Biochemist: Which surface of the target, protein NATD1 from Gamasina, does this 92-residue minibinder cover?

The target sequence: MANVLRQLASCSLMTRSMTSAACSLPITHDRKEREFYIKIGEDKAVLQYEEIEPGLLNLLHTEVPSAFRGRGVGALLAKEAFDFVADHELKTRVSCTYLIAYLKKDAGRPYLKFVTNP

The starting binder: QNYYKKFKELSLEEKIKLLEDVFKENGYDVNDPKIKSLISDILKIISEMKGEIDIDELIKRLDKLFQEYEKKGLKHYMGPMDDIVELIQELQ

The predicted pose of the binder on its target:
């Protein structure tokens, strides 16, 4: 049985029979529910946030189901959320322990200037 | 210092240090007996895999192991599991 995360990781490489836009990683930003997520079948990986005040978020919680573990899906969600913060010139607190650790790594360093409680 | 060696070619002390660093960076207390036991179990899994490590098999075995520790009360494994898999991929 094909691993769902392998399909996600190879999505851009698999676009030779589809448009490349159609094979983008399926991270959805639901602004109403204040979450970023990847959902494939019944499995959902999610990053949740709150808006403390206009222009200031708090990144609260990141959860990756067993089916997605070991493949860096949490880092993909983190990048999407921090890119959203950067692109919209927001600031954010980070209270999620996974994201605190992410910010200490090389991949998270460019986002430190948007974080109010590093 | 040892970045040119495969993970399996590292000394036991070097392997433990790399895994402790993964857990420490993810916010765990590496002096916790549960974390020490988990590191030992991870090393056992890796030692049982012959030759070049099959990453898909490593993920399967680590996921099962982390689920067992979660049942014993250890929390929030996403970060260290991802980082261990990445570490092994880089050092192979």
């Amino acid at each position: 049985m094909a691993n769902v995360l392998r399909q996600l990781a190879s999505c851009s490489l698999m676009t030779r029979s589809m448009t490349s836009a159609a094979c983008s990683l399926p991270i959805t930003h639901d602004r109403k529910e204040r979450e970023f997520y990847i959902k494939i079948g019944e499995d959902k990986a999610v990053l949740q946030y709150e808006e403390i005040e206009p222009g200031l978020l708090n990144l609260l919680h990141t959860e990756v189901p067993s089916a997605f573990r070991g493949r860096g899906v949490g880092a993909l969600l983190a990048k999407e959320a921090f890119d959203f913060v950067a692109d919209h010139e927001l600031k954010t607190r980070v209270s999620c322990t996974y994201l605190i650790a992410y910010l200490k790594k090389d991949a998270g360093r460019p986002y430190l200037k948007f974080v109010t409680n590093p | 210092q040892n970045y040119y060696k495969k993970f399996k070619e590292l000394s036991l002390e070097e392997k433990i240090k790399l895994l402790e660093d993964v857990f420490k960076e993810n916010g765990y207390d590496v002096n916790d007996p549960k974390i020490k036991s988990l590191i030992s179990d991870i090393l056992k899994i890796i030692s049982e895999m012959k030759g070049e490590i099959d990453i898909d098999e490593l993920i399967k075995r680590l996921d099962k192991l982390f689920q067992e520790y979660e049942k014993k009360g250890l929390k929030h494994y996403m970060g260290p599991m991802d980082d261990i898999v990445e570490l092994i991929q880089e050092l192979q």

Structural biologist: Mainly the target's stretch from T62 to R71, which includes an arginine- and glycine-rich loop, along with Y98 and K105. Every structure and binding effect here is computed, not measured.

Biochemist: Mutations are in the binder, and the parent is the best design so far. In helix 3, I59 rests on target G70 and R71, and Q67 hydrogen-bonds to S66. Is I59->A with Q67->K favourable or unfavourable?

Structural biologist: Strongly unfavourable, by prediction, with no reliable placement on the target. Alanine may leave a gap, and lysine adds positive charge near target R69.

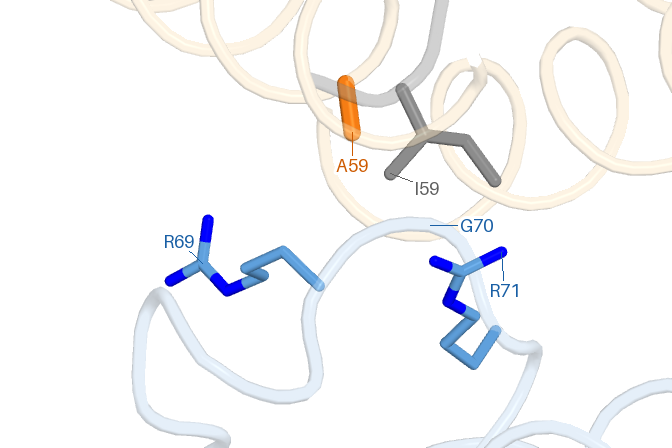
I59->A by target R69, G70 and R71, with the old side chain gray, the new orange and target residues blue. These views use one predicted model apiece and draw its polar contacts as dashes; the text follows the consensus of the predictions, so the two can differ.

Biochemist: M78, in helix 4, lies against target T62, V64 and Y98. Does M78->D, together with I59->A, reduce affinity?

Structural biologist: Yes, predicted affinity falls sharply, and the docking is uncertain. Aspartate would put a charge against largely nonpolar surface, though I59->A could be responsible too.

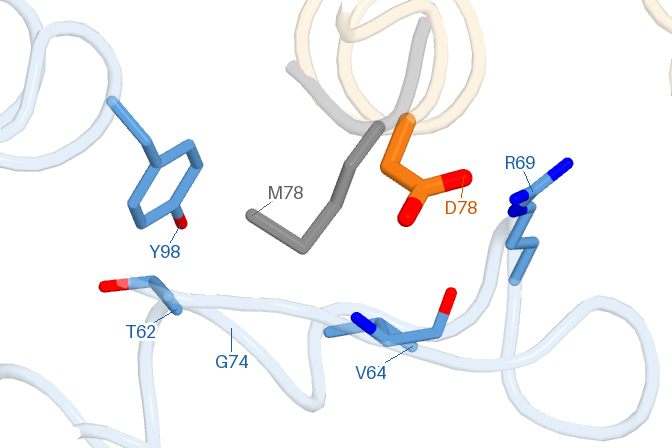
M78->D by target T62, V64 and Y98, overlaid on the parent's pose.

Biochemist: In helix 3, D56 forms a salt bridge with target R71, and E70 grazes R69. How do D56->Q and E70->W alter recognition?

Structural biologist: Modelled recognition worsens greatly, leaving no dependable arrangement. Removing two acids probably weakens attraction to this basic loop.

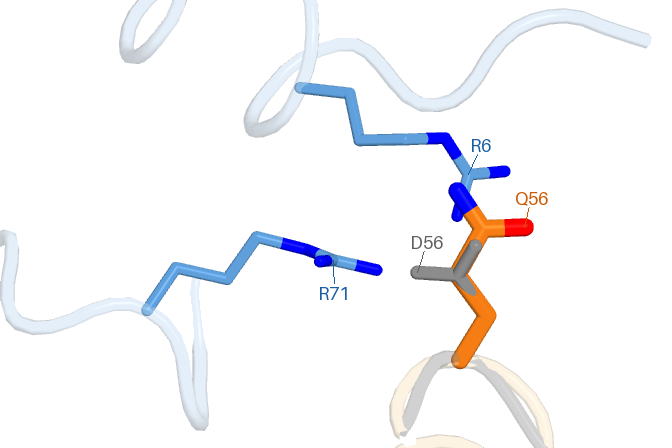
D56->Q by target R6 and R71, overlaid on the parent's pose.

Biochemist: Should I expect a boost from D56->T, M78->Y and V85->P? The first two alter the R71 bridge and the contact with target Y98; V85 only brushes G70.

Structural biologist: No, expect a steep decline, with no trustworthy complex. Threonine lacks the charge, tyrosine may crowd its site, and proline could distort helix 4.

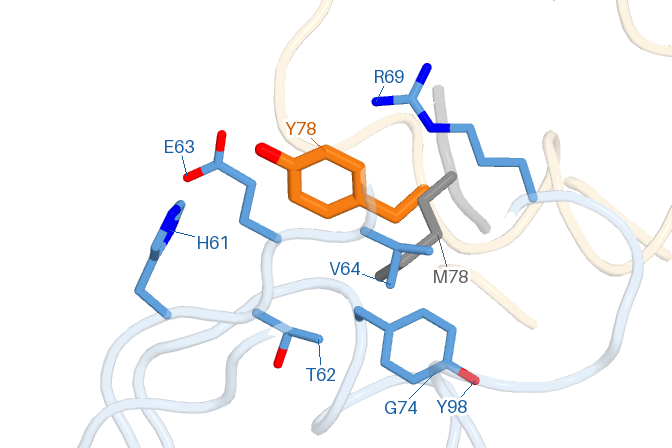
M78->Y by target T62, V64 and Y98.

Biochemist: D83, in helix 4, pairs with target K105. Is D83->Q favourable alongside Q67->K, at the S66 contact?

Structural biologist: It is predicted to be highly unfavourable, and the binder's position is unresolved. Both mutations make it more positive, which likely suits this basic surface poorly.

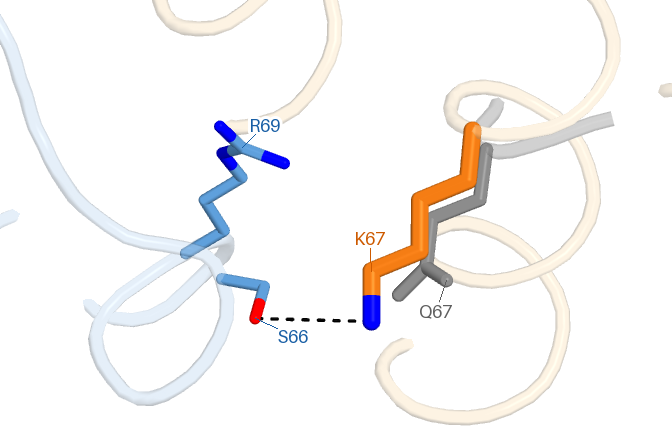
Q67->K by target S66 and R69.

Biochemist: I59 covers the target loop, D63 in the same helix bonds to S66 and bridges to R69, and G79 skims Y98. Do I59->E, D63->T and G79->M reduce affinity?

Structural biologist: Yes, heavily in the model, which offers no firm binding mode. Even with an acid added near the arginines, lost packing, a lost bridge or methionine's bulk could dominate.

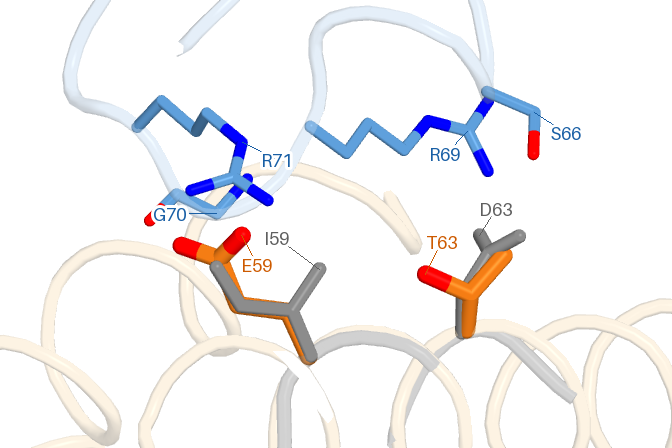
I59->E and D63->T by target S66, R69, G70 and R71, overlaid on the parent's pose.

Biochemist: M81, in helix 4, leans on target R69 and G70, while I55 has no stable partner. How does M81->E with I55->V and I59->A alter recognition?

Structural biologist: Computed recognition is much poorer, with no convincing fit. Target G70 has no side chain, so the loop may rely on the nonpolar cover that I59 and M81 supply.

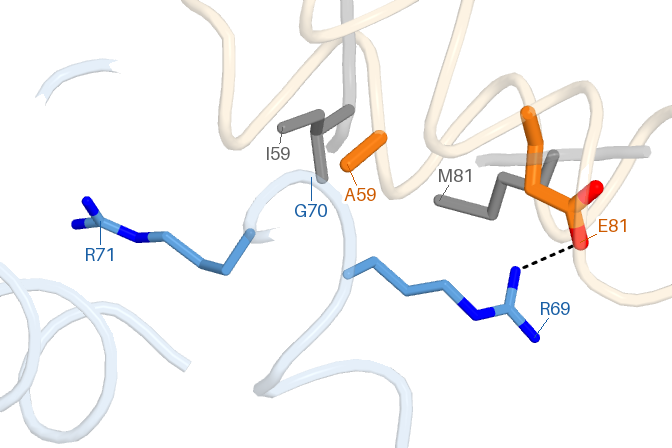
I59->A and M81->E by target R69, G70 and R71.

Biochemist: Should I59->H, D63->Q and M81->D boost binding? All three original residues contact the target's R69 to R71 segment.

Structural biologist: No, a large drop is expected, and the geometry is unclear. Two nonpolar contacts turn polar and a salt bridge becomes impossible; any of these might matter.

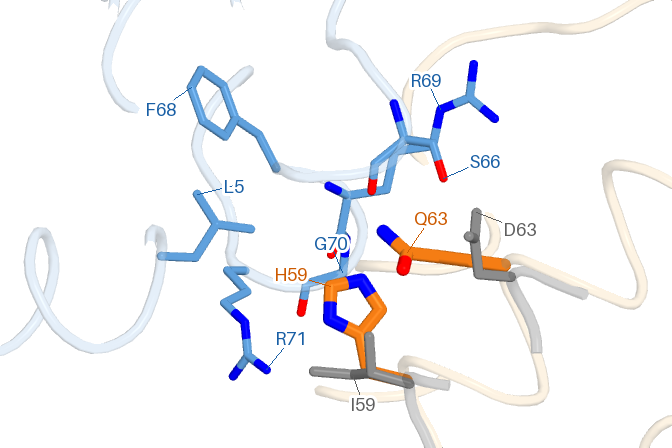
I59->H and D63->Q by target S66, R69, G70 and R71, overlaid on the parent's pose.

Biochemist: E25, in helix 1, touches target K105, D56 pairs with R71, and M78 meets V64. Are E25->K, D56->K and M78->N favourable?

Structural biologist: Very unfavourable in the prediction, which cannot seat the binder securely. Both lysines would face positive charges, and asparagine may be too short for its site.

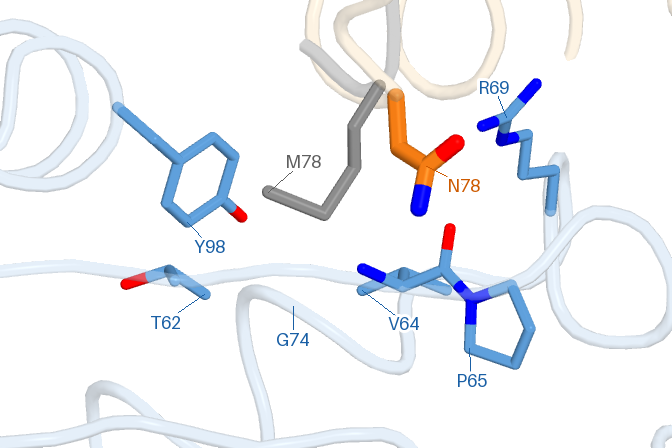
M78->N by target T62, V64 and Y98, overlaid on the parent's pose.

Biochemist: Do M81->A and D83->H, at the contacts with the target's loop and K105, reduce affinity?

Structural biologist: Yes, expected affinity is far lower, and no orientation is credible. Alanine probably uncovers the loop, while mostly neutral histidine is a poor partner for lysine.

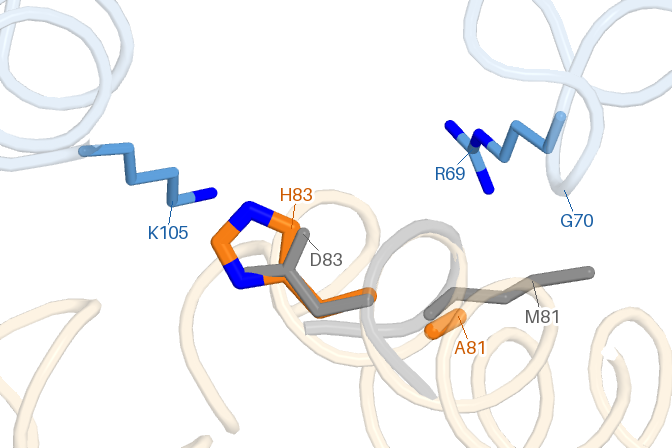
D83->H and M81->A by target R69, G70 and K105, overlaid on the parent's pose.

Biochemist: Neither Y77, in a loop, nor E86, in helix 4, contacts the target consistently. How do Y77->H and E86->L alter recognition?

Structural biologist: Modelled recognition improves greatly, and this mutant becomes the parent. H77 settles against target T97 and Y98, and L86 lightly meets R16. The smaller ring may fit better, extending the interface while the acidic contacts remain, but neither mutation is isolated.

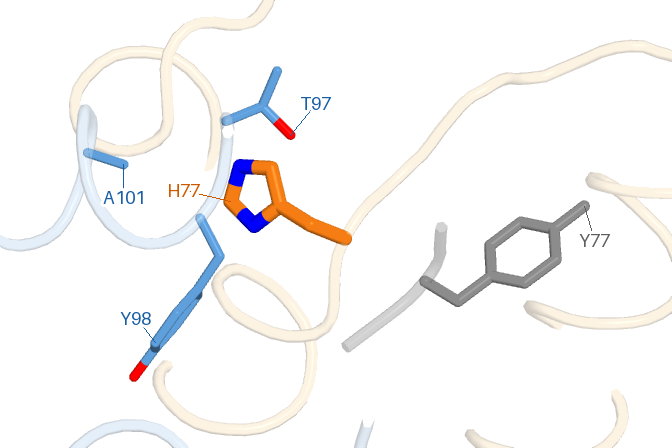
Y77->H by target T97, Y98 and A101.

Biochemist: Loop residues E52 and H76 lack regular target contacts, while M78 sits on T62, V64 and Y98. Should I expect a boost from E52->P, H76->Y and M78->Q?

Structural biologist: Yes, a boost is predicted, and all three carry forward into the new parent. Y76 lies against target R69; Q78 hydrogen-bonds to T62 while still touching V64 and Y98; P52 makes no lasting contact. Binder E70 also gains a bridge to R69, and D82 a hydrogen bond to the G72 backbone. Glutamine plausibly combines methionine's reach with a polar tip, though the credit cannot be divided.

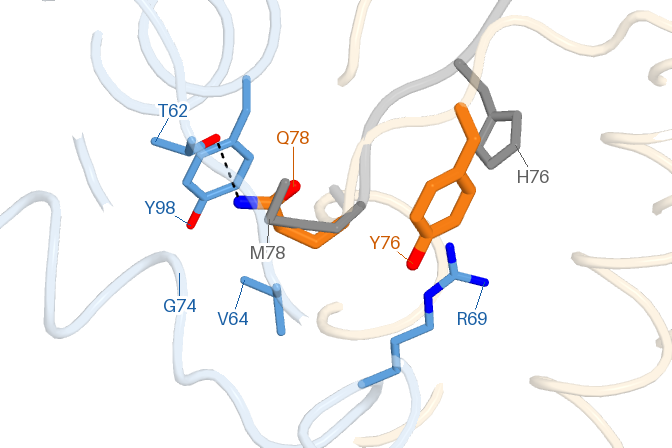
M78->Q and H76->Y by target T62, V64, R69 and Y98.

Biochemist: In this parent, H77 contacts target T97 and Y98, while L86 and E90 lie against R16, with E90 forming a salt bridge. Are H77->R, L86->R and E90->V favourable?

Structural biologist: Markedly unfavourable, as computed, with no well-defined complex. An arginine beside target R16, with the neighbouring acid gone, probably causes repulsion.

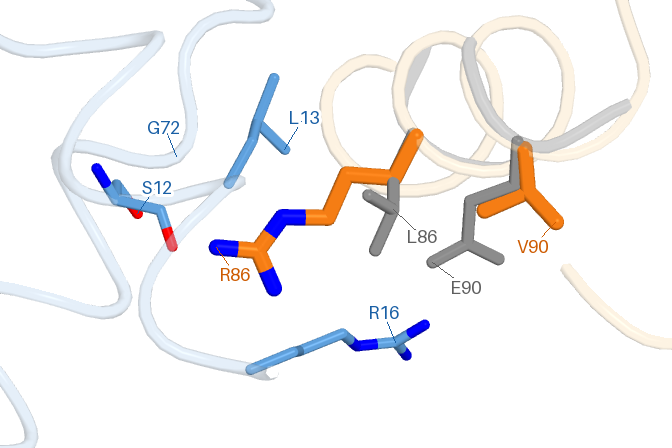
L86->R and E90->V by target L13 and R16, overlaid on the parent's pose.

Biochemist: D82, in helix 4, hydrogen-bonds to the backbone of target G70, R71 and G72, beside I59's contact. Does D82->N with I59->Q reduce affinity?

Structural biologist: Yes, the predicted loss is large, and the placement is doubtful. Backbone NH groups often cradle a carboxylate, which asparagine would imitate poorly, but losing isoleucine may also count.

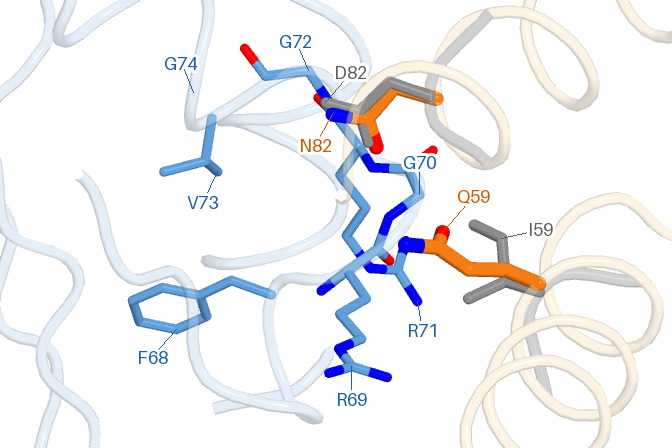
D82->N and I59->Q by the target loop from R69 to G72, overlaid on the parent's pose.

Biochemist: How do D56->H and Q67->R, at the target R71 bridge and the S66 hydrogen bond, alter recognition?

Structural biologist: It worsens substantially in the model. H56 hardly reaches R71; R67 keeps the S66 bond but sits near positively charged R69; and binder D82 loses its G72 bond. Poorer charge matching is the likely cause.

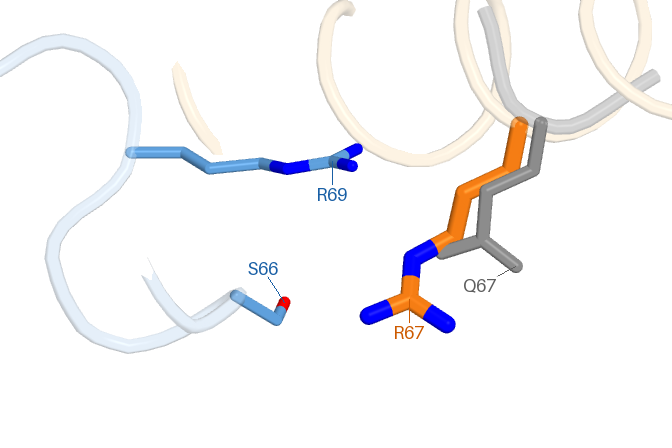
Q67->R by target S66 and R69.

Biochemist: E25 now just brushes target A101 and K105, Q67 bonds to S66, and E70 bridges to R69. Should E25->Y, Q67->L and E70->Y boost binding?

Structural biologist: No, expect a major decline, without a settled docking. Leucine cannot make that hydrogen bond, and two acids disappear, which the larger nonpolar surface seemingly cannot offset.

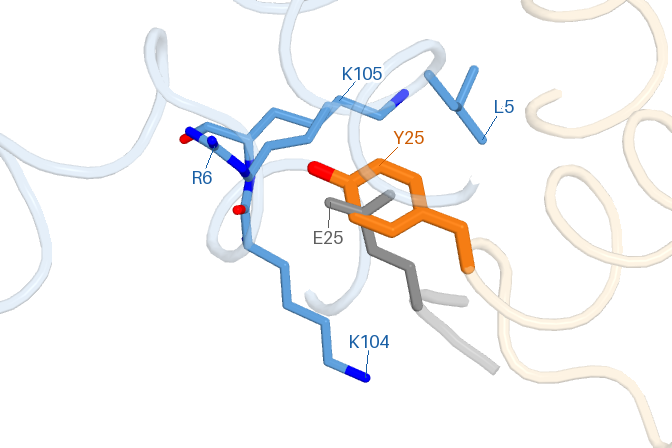
E25->Y by target K104 and K105.

Biochemist: D63 and Q67 both bond to target S66, and D63 also pairs with R69. Is D63->E with Q67->N favourable?

Structural biologist: The prediction is strongly unfavourable, although each differs by just one methylene. E63 keeps the S66 bond but not the R69 bridge, and N67 leaves S66 and only grazes R69. The binder's E70 bridge and D82's bond to G72 also vanish. Side-chain length appears to matter here.

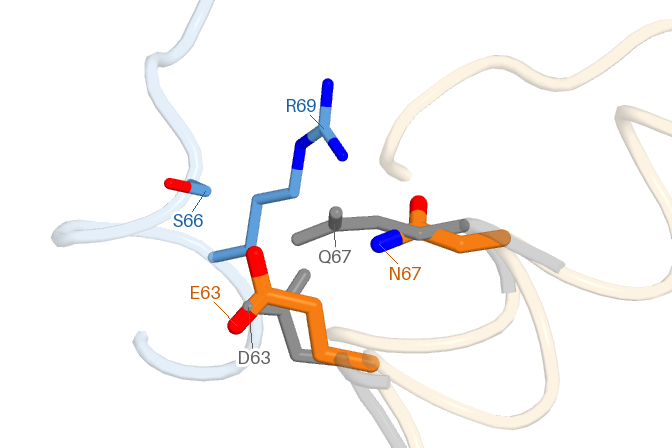
D63->E and Q67->N by target S66 and R69.

Biochemist: D56 and I59 meet target R71, and Q89 in helix 4 rests on L13. Do D56->W, I59->Y and Q89->M reduce affinity?

Structural biologist: Yes, computed affinity drops considerably, and the complex is indeterminate. Two large rings may crowd the loop, and the bridging acid is gone. Methionine's effect cannot be separated.

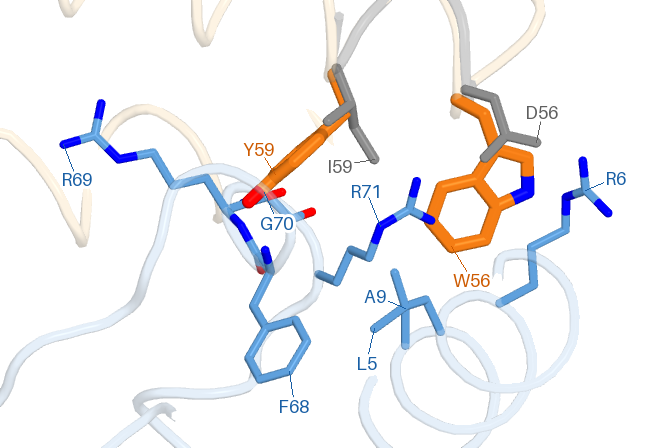
D56->W and I59->Y by target R69, G70 and R71, overlaid on the parent's pose.

Biochemist: Which design is best overall?

Structural biologist: The one carrying E52->P, H76->Y, Y77->H, M78->Q and E86->L. Its interface is confidently modelled, and it is predicted to bind far better than the start.

Its sequence: QNYYKKFKELSLEEKIKLLEDVFKENGYDVNDPKIKSLISDILKIISEMKGPIDIDELIKRLDKLFQEYEKKGLKYHQGPMDDIVLLIQELQ

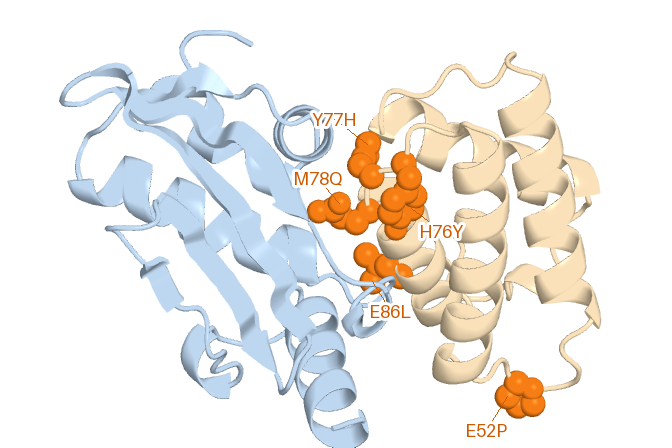
The final complex, with the target pale blue, the binder pale orange and side chains differing from the start as orange spheres.

Biochemist: What does this target want from a binder?

Structural biologist: The predictions favour acids facing its positive charges: binder D56 at R71, D63 and E70 at R69, D83 at K105 and E90 at R16. Its glycine-rich loop takes D82 against the backbone, with nonpolar cover from binder I59, M81 and V85. Neutral amides supply hydrogen bonds: binder Q67 to S66, Q78 to T62 and N26 to K105. Rings extend the interface, binder Y76 on R69 and H77 on T97 and Y98, while L86 and Q89 rest on the target's R16 and L13.

Mutations always came in groups, so individual roles are inferred. Still, the predictions argue against removing the bridging acids, putting positive charge near the target's arginines, replacing I59 or M81 with small or polar residues, crowding the loop at binder positions 56 and 59, and changing side-chain lengths at 63 and 67.